# Side-chain replacements in a nanobody against a GAF domain-containing protein

Target, a GAF domain-containing protein from Pseudomonadota (possibly a single domain of it): MSTLLCKVMAFQPQEGDFLMIAGVGWKPGYVGHARAGADLESPAGFAFQTRRAVISNHLQAEARFRTPRILADHNVKRAINVVLLVADEPYGVLEVDSPLDGRFTEADLAFMRPLPIS

Starting nanobody (VHH): QVQLQESGGGLVQAGGSLRLSCAVSGSISSFIILDWYRQAPGKQRELVASLIRGQPPEYADSVKGRFTITRDNAKNTVYLQMNSLKPEDTAVYYCHALRLSSSGRVPSEDYWGQGTQVTVSS

The two are predicted to dock like this:
């Protein structure tokens, strides 16, 4: 059984943050409305800024990043973030999340790449 | 503008050691990521070691325990100490650096060196 959540966080240049423009598994009111910071202190922000994928398998013990509220609200334990490029420019982040124990790996990145928005 | 210059490559026997240097023409402290990548003939470039601001050094599994990345801010230089070298470590090694753009939003700026050859003979 899969209990994975996924979302696309689109960077908003005027606001300087992310907007959840698409997703599966999130509570009503999130898709189209939920926002999150795009700075280096979040997994999605780091992936966006550095264009380096981020695998976070133990969010409760994560020392690299602050856990985003959206993930805390859904009891997410692990996440994987990959930058989305449009015409070779960062557009946003594709994120896959799970509230269950487990491990995302580099092999899972292969299934997330490439996912350009055309 | 910013230039990265690798040095310290060469031919070495398996089990030996080399220390690579990457001289940065600007202030190294302005970068949020400093990396070493490598590329063997016919293979894709791969990350070897990374210094990320505010985080411990990270390494590819294939080099953990054998390679050490360090930096010297006063000399604007990044180092890769490579011990217990194997023929599989043979590659061109590239220095890479990334910093946030002056706007502080996006995009970030990447810089790459020209590469230095490391050849490990059996």
């Amino acid at each position: 059984m899969s209990t994975l959540l996924c979302k696309v966080m689109a960077f908003q240049p005027q606001e300087g943050d992310f907007l959840m423009i698409a997703g599966v598994g999130w509570k009503p009111g999130y898709v189209g409305h939920a926002r999150a910071g795009a700075d280096l202190e979040s997994p999605a922000g780091f992936a966006f800024q550095t264009r380096r994928a981020v695998i976070s398998n133990h969010l409760q013990a994560e020392a690299r990043f602050r856990t985003p509220r959206i993930l805390a609200d859904h009891n997410v334990k692990r996440a994987i973030n990959v930058v989305l490029l449009v015409a070779d420019e960062p557009y946003g982040v594709l994120e896959v999340d799970s509230p269950l124990d487990g491990r995302f790996t580099e092999a899972d990145l292969a299934f997330m790449r490439p996912l350009p928005i055309s | 503008q910013v230039q990265l210059q690798e040095s310290g490559g060469g031919l070495v026997q398996a089990g030996g050691s080399l220390r690579l240097s990457c001289a940065v023409s600007g202030s190294i402290s302005s970068f949020i990521i400093l990396d070493w990548y490598r590329q063997a003939p016919g293979k894709q470039r791969e990350l070897v070691a990374s210094l990320i601001r505010g985080q411990p050094p990270e390494y590819a599994d294939s080099v953990k325990g054998r390679f050490t990345i360090t930096r010297d801010n006063a000399k604007n230089t990044v180092y890769l100490q490579m011990n217990s070298l194997k023929p599989e470590d043979t590659a061109v090694y590239y220095c890479h650096a990334l910093r946030l753009s002056s706007s502080g939003r996006v995009p970030s700026e990447d810089y790459w060196g020209q590469g230095t050859q490391v050849t490990v003979s059996s």

The site centers on target Phe46, Phe48, Gln49 and Thr50, which are helical, and the loop residues Arg51 and Arg52 that follow. Leu40, Arg64 and Phe11 lie around this core. The nanobody approaches with all three CDRs. Residues are numbered sequentially along each chain, not by an antibody scheme.

All structures and binding outcomes here come from computation, and none has been measured. Each design is made from the current lead, initially the starting nanobody, and compared with it.

## CDR1 and CDR2 near target Arg52 and Arg64

The first design, Q55L, replaces a CDR2 glutamine that packs against target Arg64. Predicted binding is weaker. The model cannot place the nanobody with confidence, so the new contacts are unknown. Leucine has no polar end, which may make it a poor neighbor for the charged arginine.

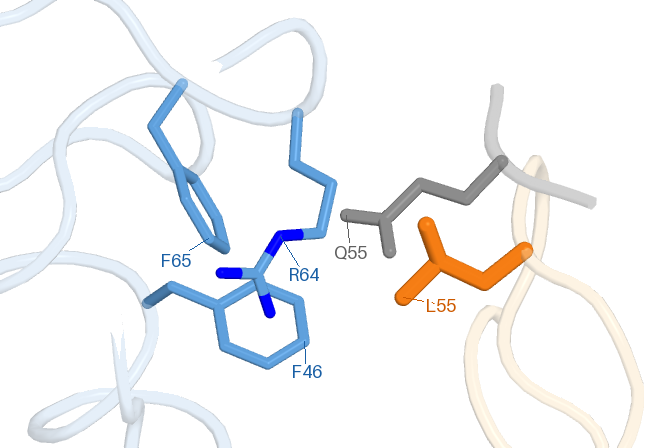
Q55L near target Phe46, Arg64 and Phe65, with the old side chain gray, the new one orange and target residues blue. Throughout, dashed lines are the polar contacts of just the one model drawn; the description keeps to bonds found in a majority of the models.

D35E lengthens the CDR1 aspartate that forms a salt bridge with target Arg52. The result is weaker predicted binding, again without a reliable pose. Since the charge is unchanged, the extra methylene may push the carboxylate out of position.

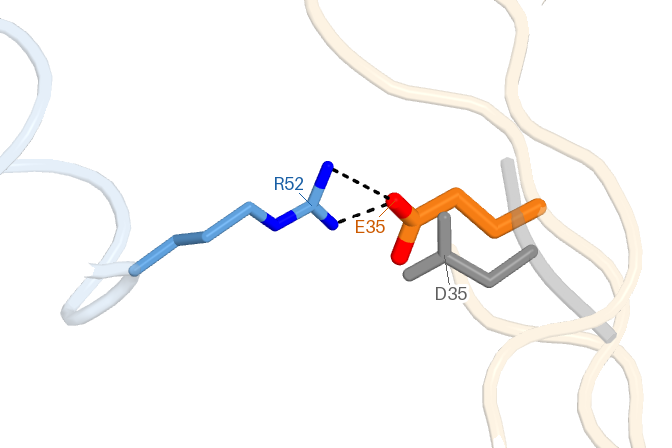
D35E beside target Arg52.

I52Q/Q55L changes two CDR2 residues: Ile52, which rests on target Phe46, and Gln55, next to Arg64. Predicted binding is much weaker, and the pose is uncertain. The drop exceeds that for Q55L alone, suggesting an added cost when a polar amide replaces the hydrocarbon against the aromatic ring.

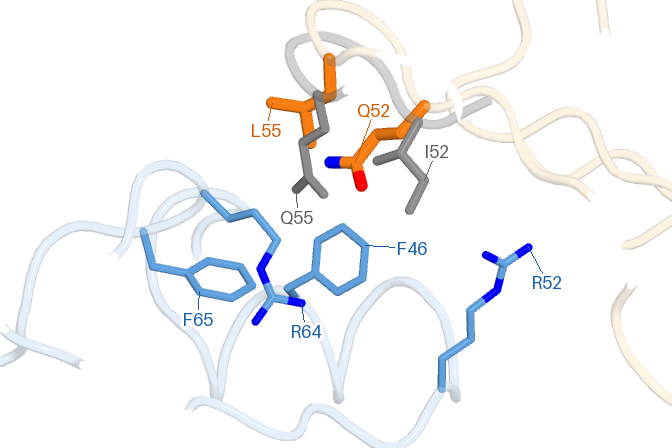
I52Q/Q55L with target Phe46, Arg52, Arg64 and Phe65.

## CDR3 along target Gln49 and Thr50

In L100E, a leucine that lies against target Gln49 becomes an acid. Predicted binding is essentially unchanged. Glu100 packs on target Leu40 instead, and binder Val106 loses touch with target Phe11. The position may be exposed enough to accommodate a charge. The starting nanobody remains the current lead.

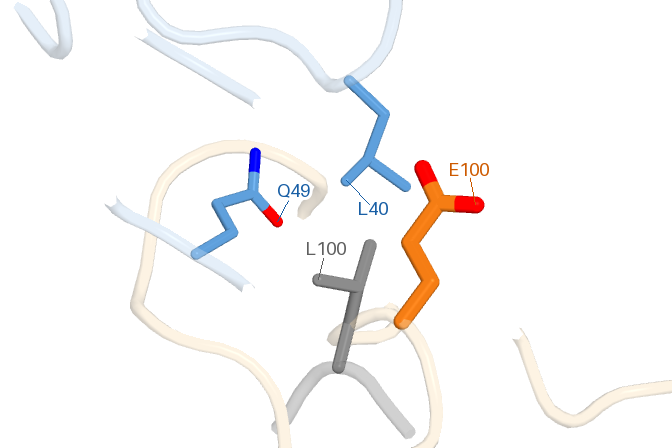
L100E with target Leu40 and Gln49.

L98M/P107E replaces Leu98, which contacts target Thr50, and Pro107, which has no consistent contact with the target. This pair weakens predicted binding and yields no dependable pose. Methionine is more flexible than leucine, and removing a proline can loosen a loop, but the two effects cannot be separated.

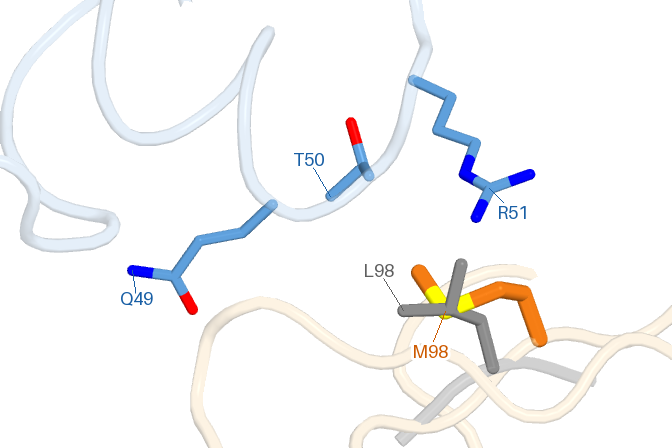
The L98M replacement near target Gln49, Thr50 and Arg51.

R105N shortens and neutralizes a residue whose backbone hydrogen-bonds to target Gln49. Predicted binding stays about level. Asn105 now packs against target Phe11, while binder Leu100 leaves Gln49 and binder Val106 leaves Phe11. The loop appears to trade contacts without needing a positive charge here, and the current lead stands.

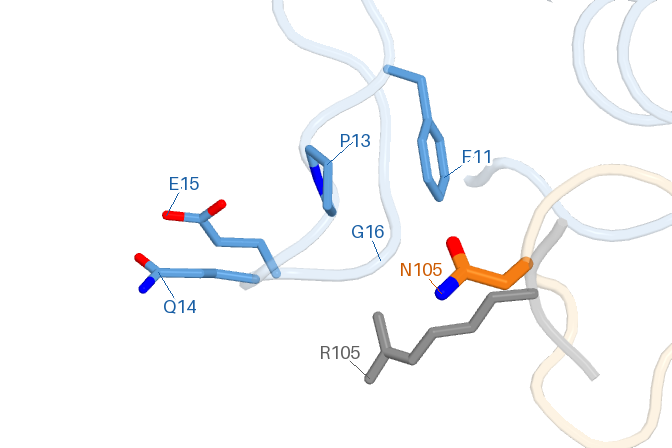
R105N with target Phe11 and the Pro13 to Gly16 segment.

## Around target Arg64, Phe11 and Thr50

Q55R puts a positive charge in place of the glutamine that packs on target Arg64. There is little change in predicted binding. Arg55 lies against both Arg64 and Phe65, and in CDR3 Pro107 takes over the contact with target Phe48 from Val106. The added packing may offset repulsion between the arginines, and unlike leucine, arginine keeps a polar end. The replacement is not retained.

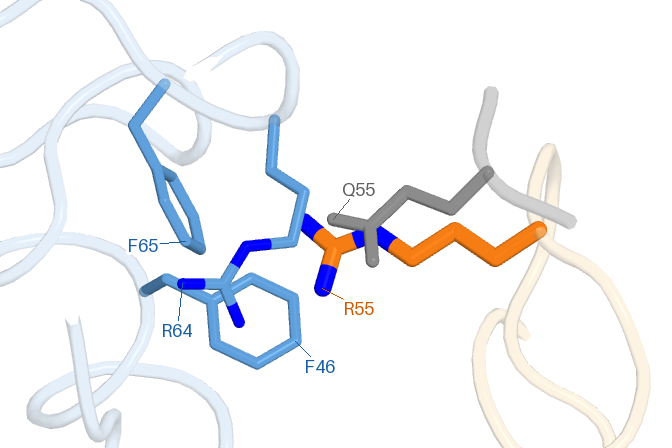
Q55R with target Phe46, Arg64 and Phe65.

Q55E/V106S makes the same neighbor of Arg64 acidic and replaces a CDR3 valine that packs on target Phe11, Phe48 and Gln49. Predicted binding is stronger, and this design becomes the current lead. Glu55 forms a salt bridge with Arg64, while Ser106 only grazes Phe11 and Gln49. Elsewhere, binder Ile32 reaches target Gln49, Leu98 reaches Arg51, and Arg105 hydrogen-bonds to the backbone of Gln14. The charge pair is a plausible contributor, but neither replacement is tested alone, so neither can be given the credit.

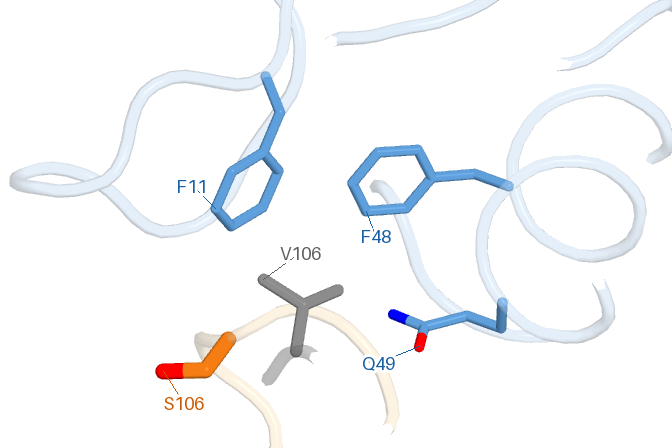
The V106S replacement with target Phe11, Phe48 and Gln49.

I33V removes a methyl group from the CDR1 residue that packs on target Thr50 and Arg52. Predicted binding is much stronger, and Val33 is carried forward. The valine keeps Thr50 but no longer touches Arg52. Binder Ile52 now also packs on Thr50, and the Ser106 backbone hydrogen-bonds to target Gln49, although Arg105 loses its bond to Gln14. The smaller side chain probably relieves crowding and lets neighboring residues settle against the helix.

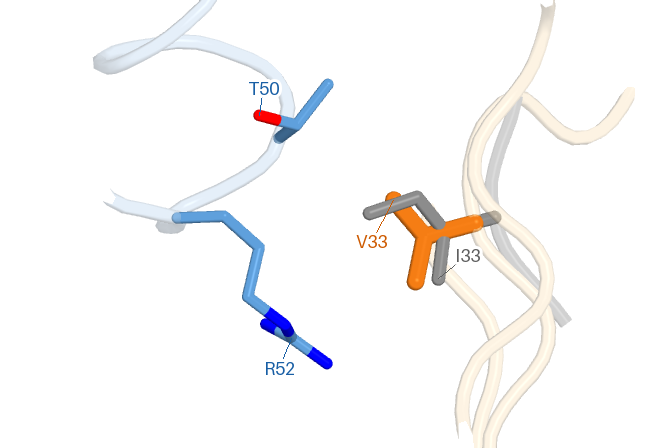
I33V with target Thr50 and Arg52.

## From target Arg51 to Phe11 and Arg52

D110N neutralizes the CDR3 aspartate that forms a salt bridge with target Arg51. Predicted binding hardly moves, and the current lead is kept. Asn110 makes only marginal contact with the arginine. The bridge seems to add little, as is common for charge pairs that compete with water.

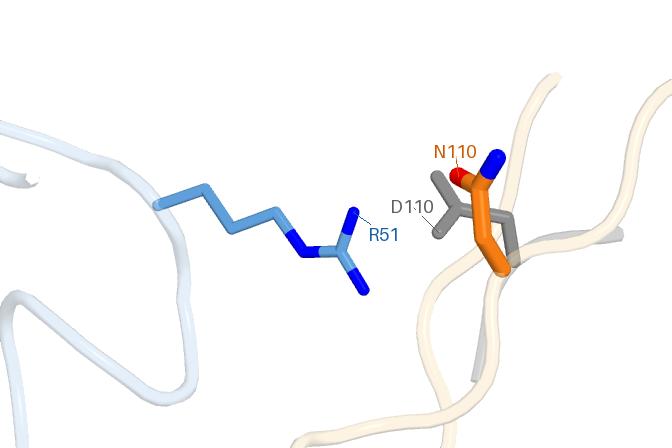
D110N beside target Arg51.

S106R places a long, basic side chain on the residue whose backbone hydrogen-bonds to target Gln49. This design shows stronger predicted binding and takes over as the current lead. Arg106 merely brushes target Phe11, and the bond to Gln49 is no longer seen. Binder Arg105 shifts its hydrogen bond from the backbone of target Glu15 to that of Gln14. These contacts do not clearly explain the gain.

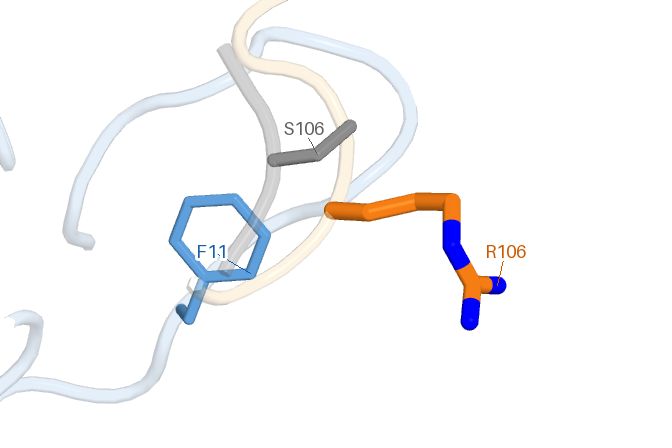
S106R near target Phe11.

D110G removes the side chain that pairs with target Arg51 altogether. Predicted binding is about the same, so Asp110 stays. Gly110 scarcely contacts Arg51, and CDR3 rearranges. Arg106 gains hydrogen bonds to the target's Pro13 backbone and Gln49, while Arg105 loses its bond to Gln14, Pro107 leaves Pro90, and Ser108 loses a bond to Arg51. Together with D110N, this suggests that the salt bridge is dispensable.

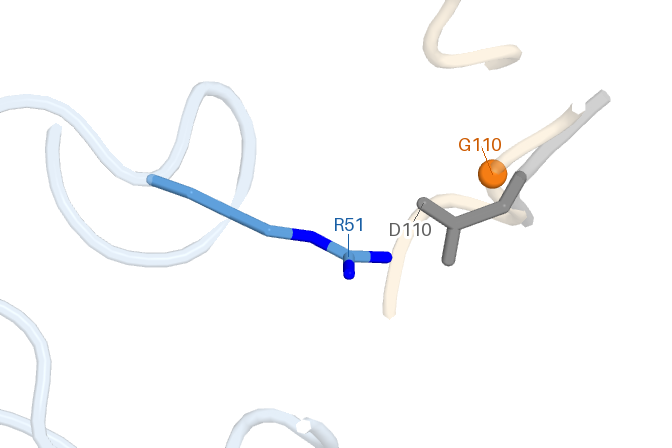
D110G beside target Arg51.

V33I restores the original isoleucine where valine packs on target Thr50. Predicted binding weakens, and the current lead keeps its valine. Ile33 touches Thr50 and Arg52 again, while binder Ile52 loses its packing on both; Arg105 gains packing on target Gln14. The reversal supports the inference that the extra methyl at position 33 keeps Ile52 from fitting closely.

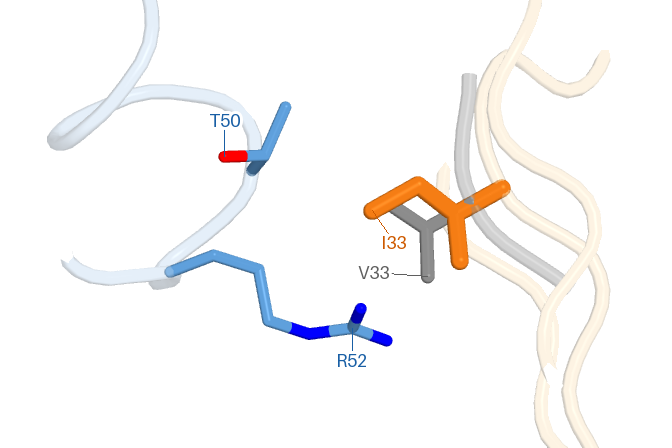
V33I with target Thr50 and Arg52.

## The target's Phe46 to Arg52 segment and Gln14 loop

S108Q enlarges a closely engaged CDR3 serine. The Ser108 backbone hydrogen-bonds to target Gln49 and Arg51, and its side chain packs on Gln49 and bonds to the Gln49 backbone and to Arg51. Predicted binding is far weaker. Gln108 bonds to the backbones of Phe48 and Gln49 and packs on Gln49 and Arg51, but the bonds from its own backbone are gone. Binder Ile32 and Leu100 also lose target Leu40. The longer side chain probably holds the loop away from the helix end.

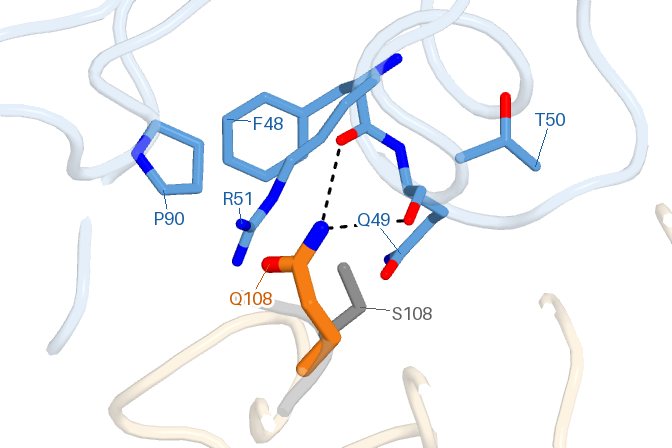
S108Q with target Phe48, Gln49, Thr50, Arg51 and Pro90.

I52N/L98I replaces Ile52, now packed on target Phe46, Thr50 and Arg52, and Leu98, packed on Thr50 and Arg51. Much weaker predicted binding follows. Ile98 retains the leucine's partners, and binder Asp110 gains packing on Arg51. Asn52, however, has only a faint contact with Arg52, and binder Ser50 loses its hydrogen bond to that arginine. Lost nonpolar packing at position 52 would agree with I52Q/Q55L, though a cost from Ile98 cannot be excluded.

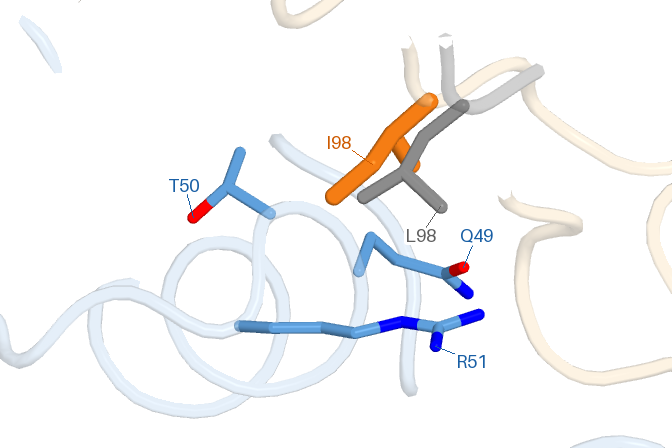
The L98I replacement near target Gln49, Thr50 and Arg51.

R105K exchanges one basic residue for another where arginine hydrogen-bonds to the backbone of target Gln14. Predicted binding is comparable, and the current lead is unchanged. Lys105 keeps the bond and also packs on Gln14. Either side chain can donate to a backbone carbonyl, and the earlier asparagine result suggests a tolerant position.

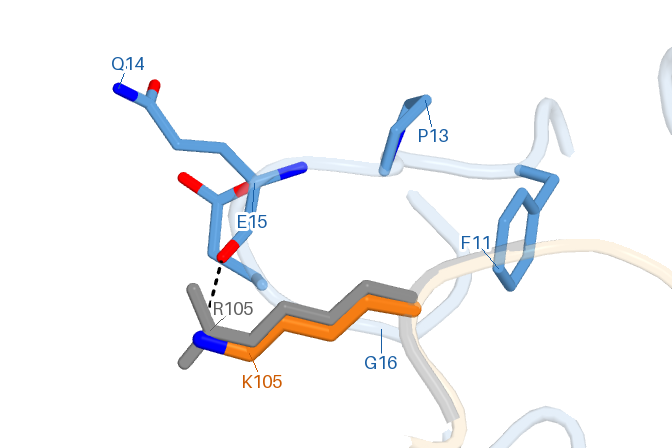
R105K with target Phe11 and the Pro13 to Gly16 segment.

S108L substitutes a bulky hydrocarbon for the serine bonded to target Gln49 and Arg51. The design has far weaker predicted binding, and no pose is modelled with confidence. Polar glutamine and nonpolar leucine both fare badly, which points to a need for a small side chain, probably with its hydroxyl.

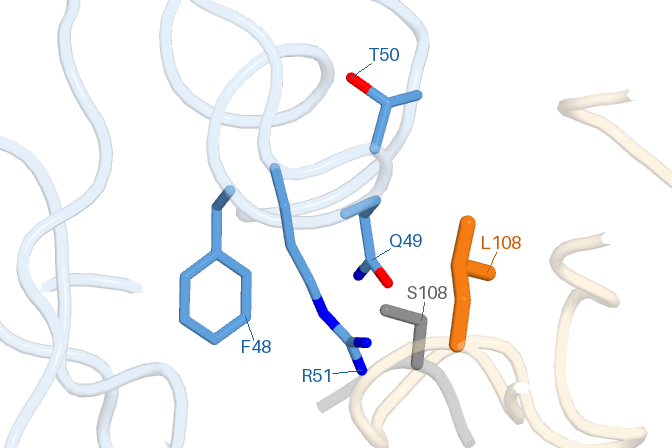
S108L with target Phe48, Gln49, Thr50 and Arg51.

## What the target wants from a binder

The best design overall carries I33V/Q55E/V106R, with position 106 reached by way of serine. Its predicted binding is much stronger than that of the starting nanobody, and its interface is modelled with confidence.

Final nanobody: QVQLQESGGGLVQAGGSLRLSCAVSGSISSFIVLDWYRQAPGKQRELVASLIRGEPPEYADSVKGRFTITRDNAKNTVYLQMNSLKPEDTAVYYCHALRLSSSGRRPSEDYWGQGTQVTVSS

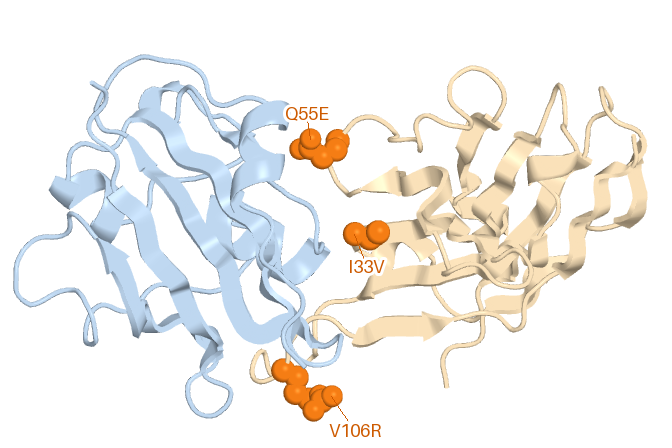
The final complex, with the target pale blue, the binder pale orange and side chains that differ from the start as orange spheres.

The predictions favor closely fitted nonpolar side chains around target Thr50. Binder position 33 does better with valine than isoleucine, apparently leaving room for Ile52 to span target Phe46, Thr50 and Arg52. Ile32 and Leu98 complete this patch, while Pro107 packs on target Phe11, Phe48 and Pro90. Changes at 52, 98 and 107 appear only in paired replacements, all with weaker predicted binding, so the case for keeping each is less direct.

Among polar contacts, the predictions favor the small Ser108 against target Gln49 and Arg51, and the short Asp35 against target Arg52, supported by binder Ser50. Glu55 complements target Arg64, although its own contribution is not isolated. Arginine is preferred to serine at 106 for reasons the contacts leave unclear. Positions 100, 105 and 110 accept the alternatives tried with little predicted effect.

The changes to avoid, according to the predictions, are added bulk at binder positions 33 and 108, a longer acid at 35, leucine at 55 and, probably, a polar amide at 52.